The binder covers a surface made mostly of β-strands, where exposed phenylalanine, methionine and leucine side chains lie among charged and polar ones. This surface belongs to small nuclear ribonucleoprotein Sm D2 from Neoptera, and the binder is a nanobody.

Target sequence: MALTKPKSEMSSEELQAREEEEFNTGPLSVLTHSVKNNTQVLINCRNNKKLLGRVKAFDRHCNMVLENVKEMWTEEPRPGKGKKKSKPVNKDRFIPKMFLRGDSVVLVVRNPINPSSK

Starting nanobody: QVQLVETGGGLVQAGGSLRLSCAASGRTSGIVAMAWFRQAPGTEREFVALIFGNISAEYADSVKGRFVISRDNDKNMAYLQMNSLKSEDTAIYYCGARTDGYITDYARPSDYDYWGQGTQVTVSS

A model of the two together, with the target as the first chain:
């Protein structure tokens, strides 16, 4: 039978247990899975970059420590002077360890079996 | 558009303690991380400690176990508690801040956008 009492009536031990359940079953469970199993996640960031990496630690605000990260983005042709159009270019770089503020995160998904690199 | 001001430096005997403060003002909502670096005469600016959110603190090996970095988000303050000070800790200590969404090379000064003027710490024996 599920416990439904309000937070204001919970002991510190009950609040800790509820937070752990939320991390295991709630919307942040993808990050918990990455930490526990050392698996990759794909993160869309507000700067139009994507990060493919392993989550080492996170908090409820999606601030994260990531390791072995492939940072990916597309450089669009610059409109304007020269009027030259070239097709978009896909870029990436490797980052061994990085710190990501949760405000920069748009979406986090589990890495599919067939990685998005192709 | 971020200003950083360090305080708390001074002269202290070896084995003693100091607490440095870094006050951030301006557009502080964009600060991703705050860090302490130090520079002794004739050397390059050296990483000391970083605090990122409420989830991570990193330390240079030379200060682990002696220094503790902390942050007060309500006051836009970062602190460096320095214990068991040694003569080799003598340096100008600088507070740095990064305002982009992430940090990829936290021990490199070029990864930080804003710096304070520094505060002198002198450890005598």
């Amino acid at each position: 039978m599920a416990l439904t009492k309000p937070k204001s009536e919970m002991s510190s031990e009950e609040l800790q247990a509820r937070e752990e359940e939320e991390f295991n079953t709630g919307p942040l469970s993808v990050l918990t899975h990455s930490v526990k199993n050392n698996t990759q996640v794909l993160i869309n960031c507000r700067n139009n970059k994507k990060l493919l990496g392993r989550v080492k630690a996170f908090d409820r605000h999606c601030n994260m420590v990531l390791e072995n990260v492939k940072e990916m983005w597309t450089e669009e042709p610059r409109p304007g002077k020269g009027k030259k159009k070239s097709k978009p270019v896909n870029k990436d770089r490797f980052i061994p360890k990085m710190f990501l503020r949760g405000d920069s995160v748009v979406l986090v998904v589990r890495n599919p079996i067939n990685p998005s690199s192709k | 558009q971020v200003q950083l001001v360090e305080t708390g430096g001074g002269l202290v005997q070896a084995g003693g303690s100091l607490r440095l403060s870094c006050a951030a003002s301006g557009r502080t909502s964009g600060i991703v991380a705050m860090a302490w670096f130090r520079q002794a005469p004739g050397t390059e600016r050296e990483f000391v400690a970083l605090i990122f959110g409420n989830i991570s603190a990193e330390y240079a090996d030379s200060v682990k176990g002696r220094f503790v970095i902390s942050r007060d988000n309500d006051k836009n303050m970062a602190y460096l508690q320095m214990n068991s000070l040694k003569s080799e800790d003598t340096a100008i200590y600088y507070c740095g801040a990064r305002t982009d969404g992430y940090i990829t090379d936290y021990a490199r000064p070029s990864d930080y956008d804003y710096w304070g003027q520094g505060t002198q710490v002198t450890v005598s024996s």

Numbering runs sequentially along each chain and follows no antibody scheme. All structures and binding effects here are inferred by computation, not observed. Each step is compared with the parent, the best design so far.

## Step 1: Y102G and I103A

In the binder's CDR3, Tyr102 hydrogen-bonds to target Glu71 and lies against Met98 and Leu100, while binder Ile103 meets target Phe99 through both backbone and side chain. What do Y102G and I103A do?

Result: The pair comes out behind in the prediction, with no reliable placement on the target. Lost packing is a likely cause, though either substitution could be responsible.

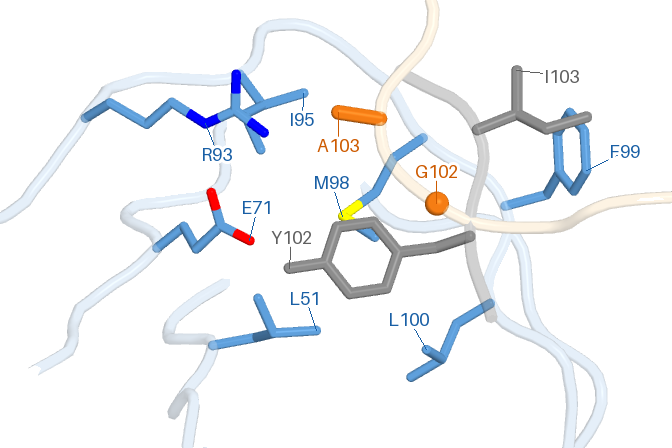
Y102G and I103A near target Glu71, Met98, Phe99 and Leu100, with old side chains gray, new ones orange and target residues blue. These views use one predicted model apiece and draw its polar contacts as dashes; the discussion ignores those that don't recur across predictions.

## Step 2: F52L and N54W

In CDR2, Phe52 rests on target Asn63, Met64, Phe99 and Leu100, whereas binder Asn54 has no consistent partner. How do F52L and N54W fare?

Result: This variant is expected to be a much weaker binder, and its position is uncertain. Leucine may underfill the ring's space, or tryptophan may crowd the loop.

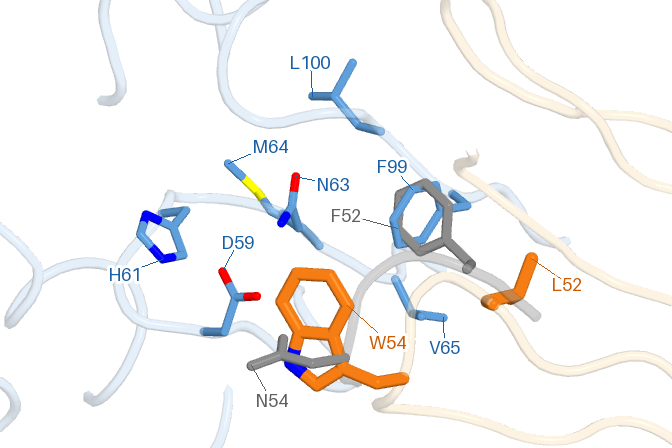
F52L and N54W with target Asp59, Asn63, Met64 and Phe99.

## Step 3: Y106D

Tyr106 in CDR3 leans against target Phe99. What follows from Y106D?

Result: The substitution is expected to hurt. No dependable complex emerges, perhaps because a short, charged side chain is a poor neighbor for a phenyl ring.

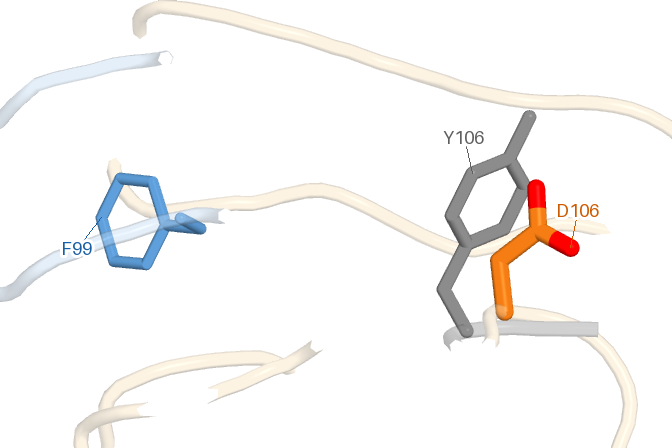
Y106D beside target Phe99.

## Step 4: S29K

Ser29 in CDR1 only grazes target Arg101. What does S29K do?

Result: It is predicted to be neutral and is not kept. Lysine also just brushes the arginine, so its charge probably matters little here.

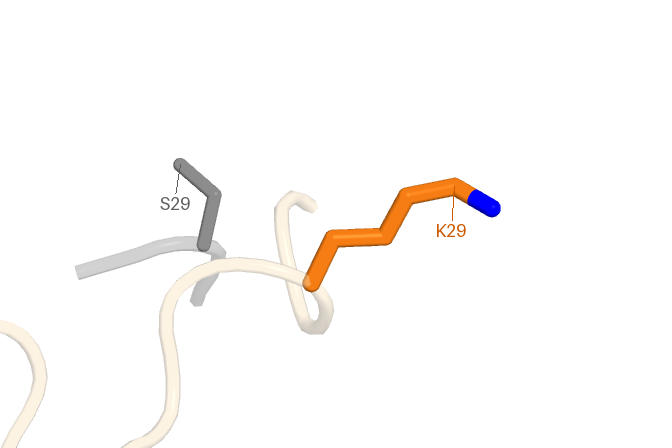
S29K, with no target residue near enough to draw.

## Step 5: N54D and Y102R

Binder Asn54 lacks a stable contact, while Tyr102 touches target Glu71, Met98 and Leu100. How do N54D and Y102R compare with the parent?

Result: Together they are far inferior by the score. The binding geometry is unresolved, and the effects of the two new charges cannot be separated.

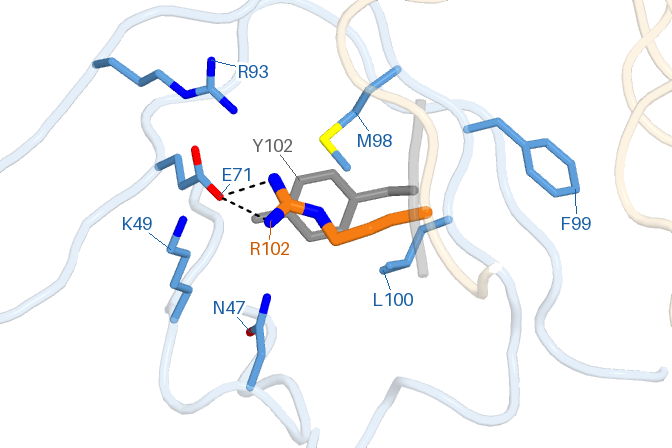
Y102R among target Lys49, Glu71, Arg93 and Met98.

## Step 6: G101Y and Y102H

Binder Gly101 shares a backbone hydrogen bond with target Arg101, and binder Tyr102 reaches target Glu71, Met98 and Leu100. What happens with G101Y and Y102H?

Result: The prediction puts the pair far behind, without a trustworthy complex. Tyrosine may be too bulky at 101, or histidine too short and polar at 102.

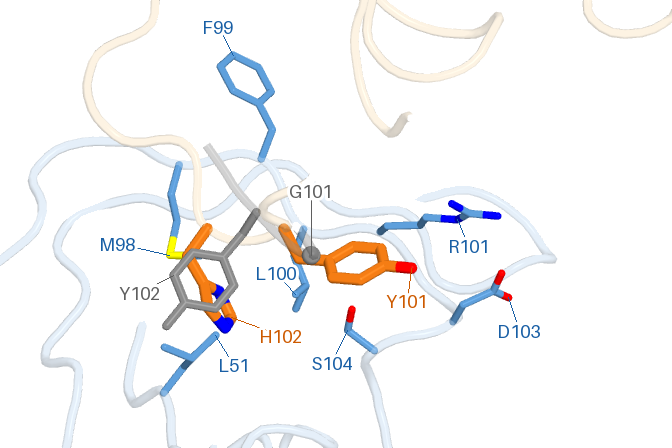
G101Y and Y102H laid onto the parent's pose, near target Met98, Leu100 and Arg101.

## Step 7: V32F and E58D

Val32 in CDR1 touches target Arg101. Glu58 in CDR2 forms a salt bridge with target Lys97 and contacts Phe99. What do V32F and E58D bring?

Result: The pair is expected to help, and this design becomes the parent. Phe32 lies against target Arg101, while Asp58 keeps the salt bridge but leaves target Phe99. Binder Gly101 gains a backbone hydrogen bond to target Ser104, and Tyr102 now reaches target Leu51. A broad ring may cover the arginine better, but neither substitution is tested alone.

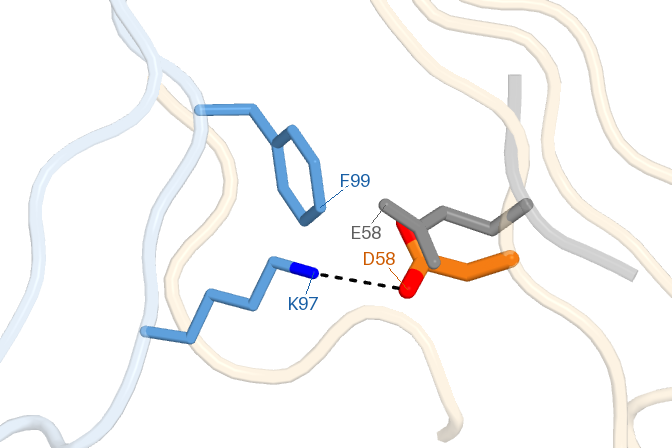
E58D with target Lys97 and Phe99.

## Step 8: Y102G

In the new parent, Tyr102 sits among target Cys45, Leu51, Met98 and Leu100 and hydrogen-bonds to Asn47 and Glu71. What does Y102G do by itself?

Result: It is predicted to be strongly deleterious, leaving the nanobody's placement in doubt. Glycine lacks both the ring and the hydroxyl, so it presumably leaves this pocket empty.

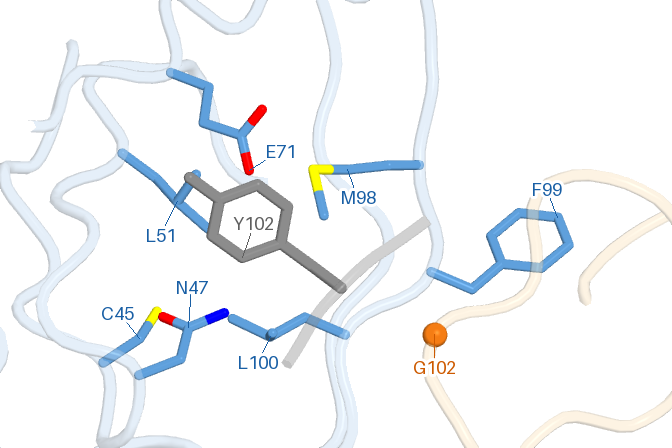
Y102G amid target Cys45, Asn47, Leu51, Glu71 and Leu100.

## Step 9: T99M and Y102N

Binder Thr99 makes a backbone hydrogen bond to target Arg101, and Tyr102 fills the pocket beside target Glu71. How do T99M and Y102N fare?

Result: A much weaker binder is expected, with no settled orientation. Asparagine can hydrogen-bond but probably cannot replace the ring's reach and surface. Methionine's share is unknown.

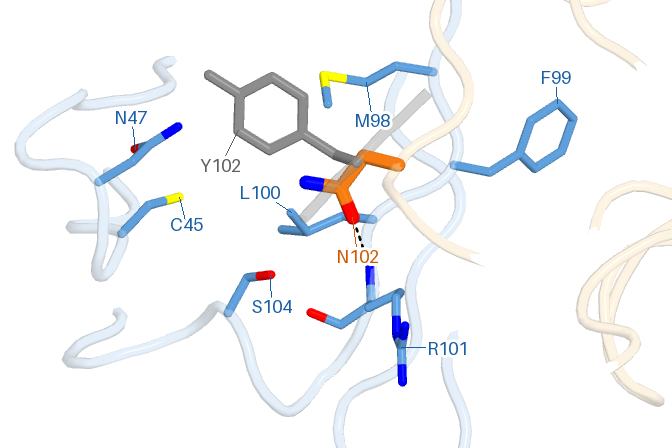
Y102N near target Cys45, Asn47, Met98 and Leu100.

## Step 10: I55M and D100N

Ile55 in CDR2 lies across target Ala57, Phe58, Asp59 and Asn63. Asp100 in CDR3 makes no lasting target contact. What comes of I55M and D100N?

Result: The variant comes out far behind in the prediction and cannot be placed reliably. Flexible methionine may fit less snugly, or the aspartate may help shape CDR3.

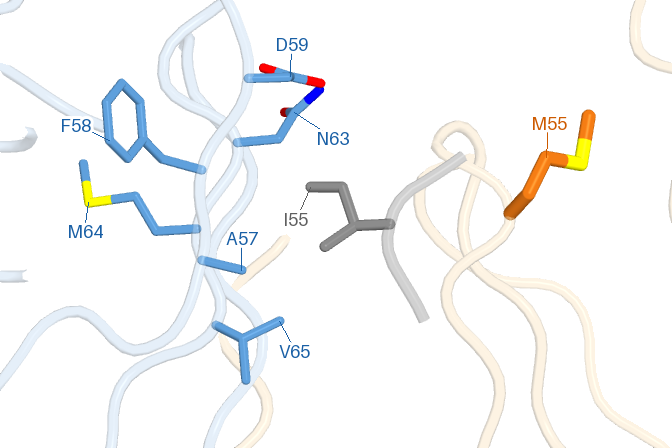
I55M laid onto the parent's pose, beside target Ala57, Phe58, Asp59 and Asn63.

## Step 11: I103A

Binder Ile103 pairs its backbone with that of target Phe99 and also presses against that residue. What is the effect of I103A alone?

Result: By the score, it is inferior to the parent. Alanine keeps both interactions. Elsewhere, binder Phe32 gains contact with target Phe99 and Leu100, and binder Gly101 loses its bond to target Ser104. The smaller side chain probably buries less of Phe99.

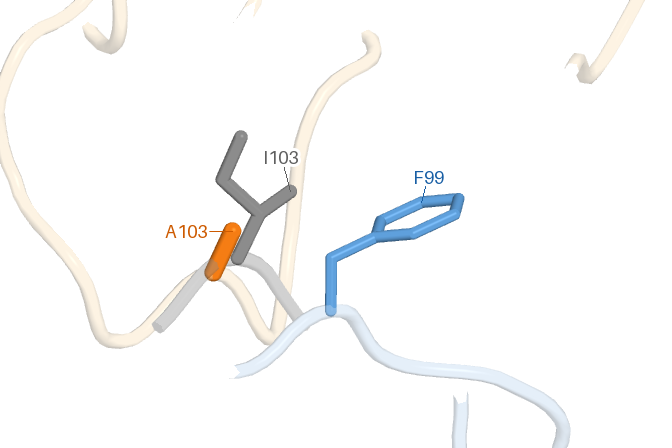
I103A beside target Phe99.

## Step 12: D58E and Y102R

Binder Asp58 pairs with target Lys97, while Tyr102 occupies its pocket and bonds to target Asn47 and Glu71. What do D58E and Y102R do?

Result: They are expected to hurt greatly. Glu58 keeps the salt bridge and touches target Phe99, while binder Gly101 loses its bond to target Ser104. Arg102 contacts target Met98 and Leu100 and forms a salt bridge with Glu71, but it also lies near target Lys49 and Arg93. Repulsion from these positive neighbors, along with reduced packing, may outweigh the new bridge.

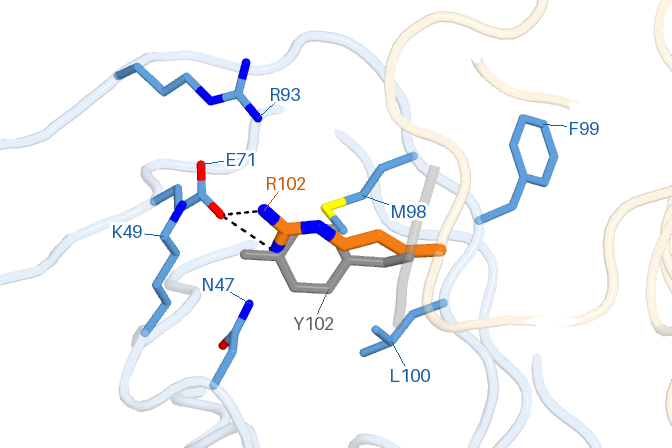
Y102R with target Lys49, Glu71, Arg93, Met98 and Leu100.

## Step 13: Y102R

The parent's Tyr102 touches nonpolar target residues such as Leu51 as well as acidic Glu71. How does Y102R fare with Asp58 left in the binder?

Result: On its own it is predicted to be highly deleterious, and no credible complex forms. Arginine is thus enough for a large predicted loss, which suggests that a nearby acid does not make this pocket suit a cation.

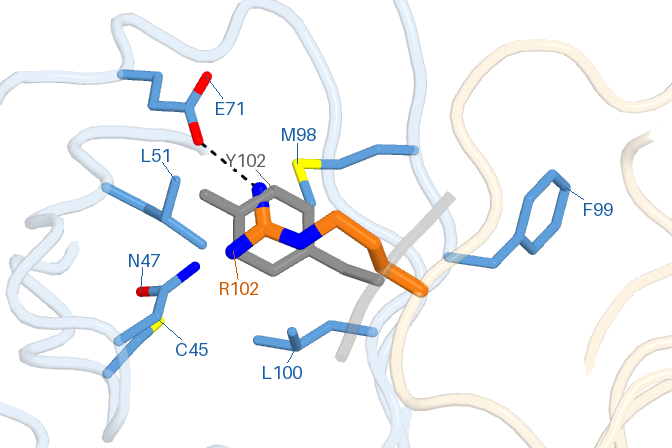
Y102R among target Cys45, Asn47, Leu51 and Glu71.

## Step 14: F52S

Binder Phe52 spans target Asn63, Met64, Val65, Phe99 and Leu100. What happens with F52S?

Result: The design is far inferior by the score, and its docking is uncertain. Small, polar serine probably cannot cover this largely hydrophobic patch.

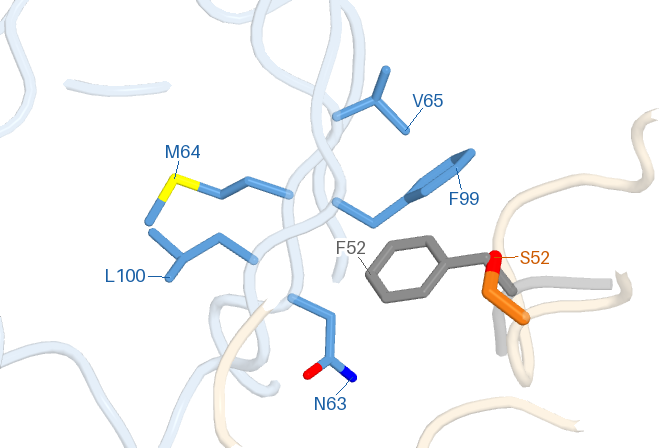
F52S facing target Asn63, Met64, Val65, Phe99 and Leu100.

## Step 15: G101P

The backbone of binder Gly101 hydrogen-bonds to target Arg101 and Ser104. What does G101P do?

Result: It comes out ahead in the prediction and is carried forward. Proline keeps the backbone bond to Arg101 and nestles against both residues, though the Ser104 hydrogen bond goes. Binder Phe52 loses touch with target Val65, and binder Asp58 loses its salt bridge to target Lys97. Added packing and a stiffer CDR3 may more than repay these losses.

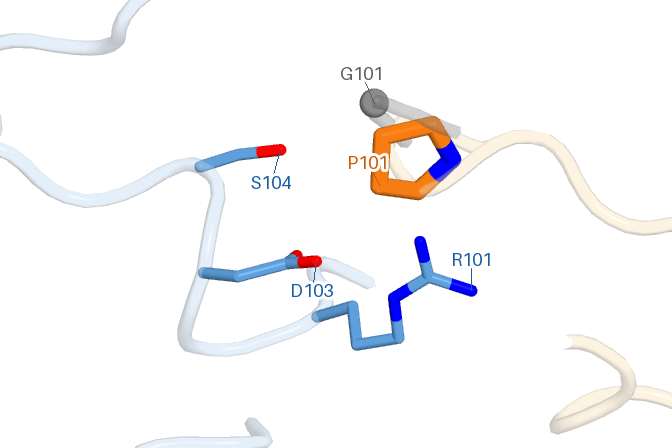
G101P near target Arg101, Asp103 and Ser104.

## Step 16: F32R

Binder Phe32 rests against target Asn63 and Arg101. What follows from F32R?

Result: The variant is expected to be a much weaker binder, with no well-defined placement. It gives up an aromatic surface and probably sets a positive charge beside the target's arginine.

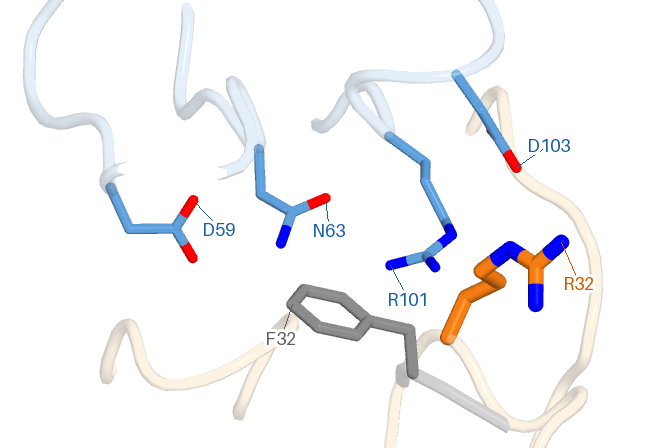
F32R with target Asp59, Asn63, Arg101 and Asp103.

## The final design

The best design overall comes from step 15 and carries V32F, E58D and G101P. It is far ahead of the start in the prediction, and its interface is modelled with confidence.

Final sequence: QVQLVETGGGLVQAGGSLRLSCAASGRTSGIFAMAWFRQAPGTEREFVALIFGNISADYADSVKGRFVISRDNDKNMAYLQMNSLKSEDTAIYYCGARTDPYITDYARPSDYDYWGQGTQVTVSS

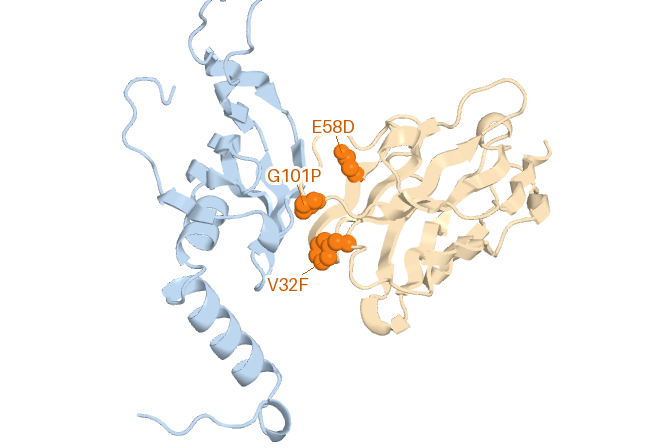
The whole final complex, with the target pale blue, the binder pale orange and side chains that differ from the start as orange spheres.

## What this target wants

The predictions favor two aromatic anchors on the binder. Tyr102 supplies a ring for the pocket around target Leu51, Met98 and Leu100, and a hydroxyl for Glu71. Phe52 covers the patch between target Met64 and Phe99. Binder Leu50, Ile103 and Tyr106 also surround Phe99, where large hydrophobic or aromatic side chains appear to suit.

Backbone hydrogen bonds from binder positions 101 and 103 align CDR3 with target Arg101 and Phe99. Near that arginine, the predictions favor proline over glycine at binder position 101, and phenylalanine over arginine at 32. Binder Ile55 is sensible to keep, although it is changed only in a pair. Position 29 tolerates lysine, and the salt bridge from position 58 appears dispensable.

The predictions argue against shrinking binder residues 52, 102 or 103, placing aspartate at 106, or putting arginine at 32 or 102, where the target already carries positive charge nearby.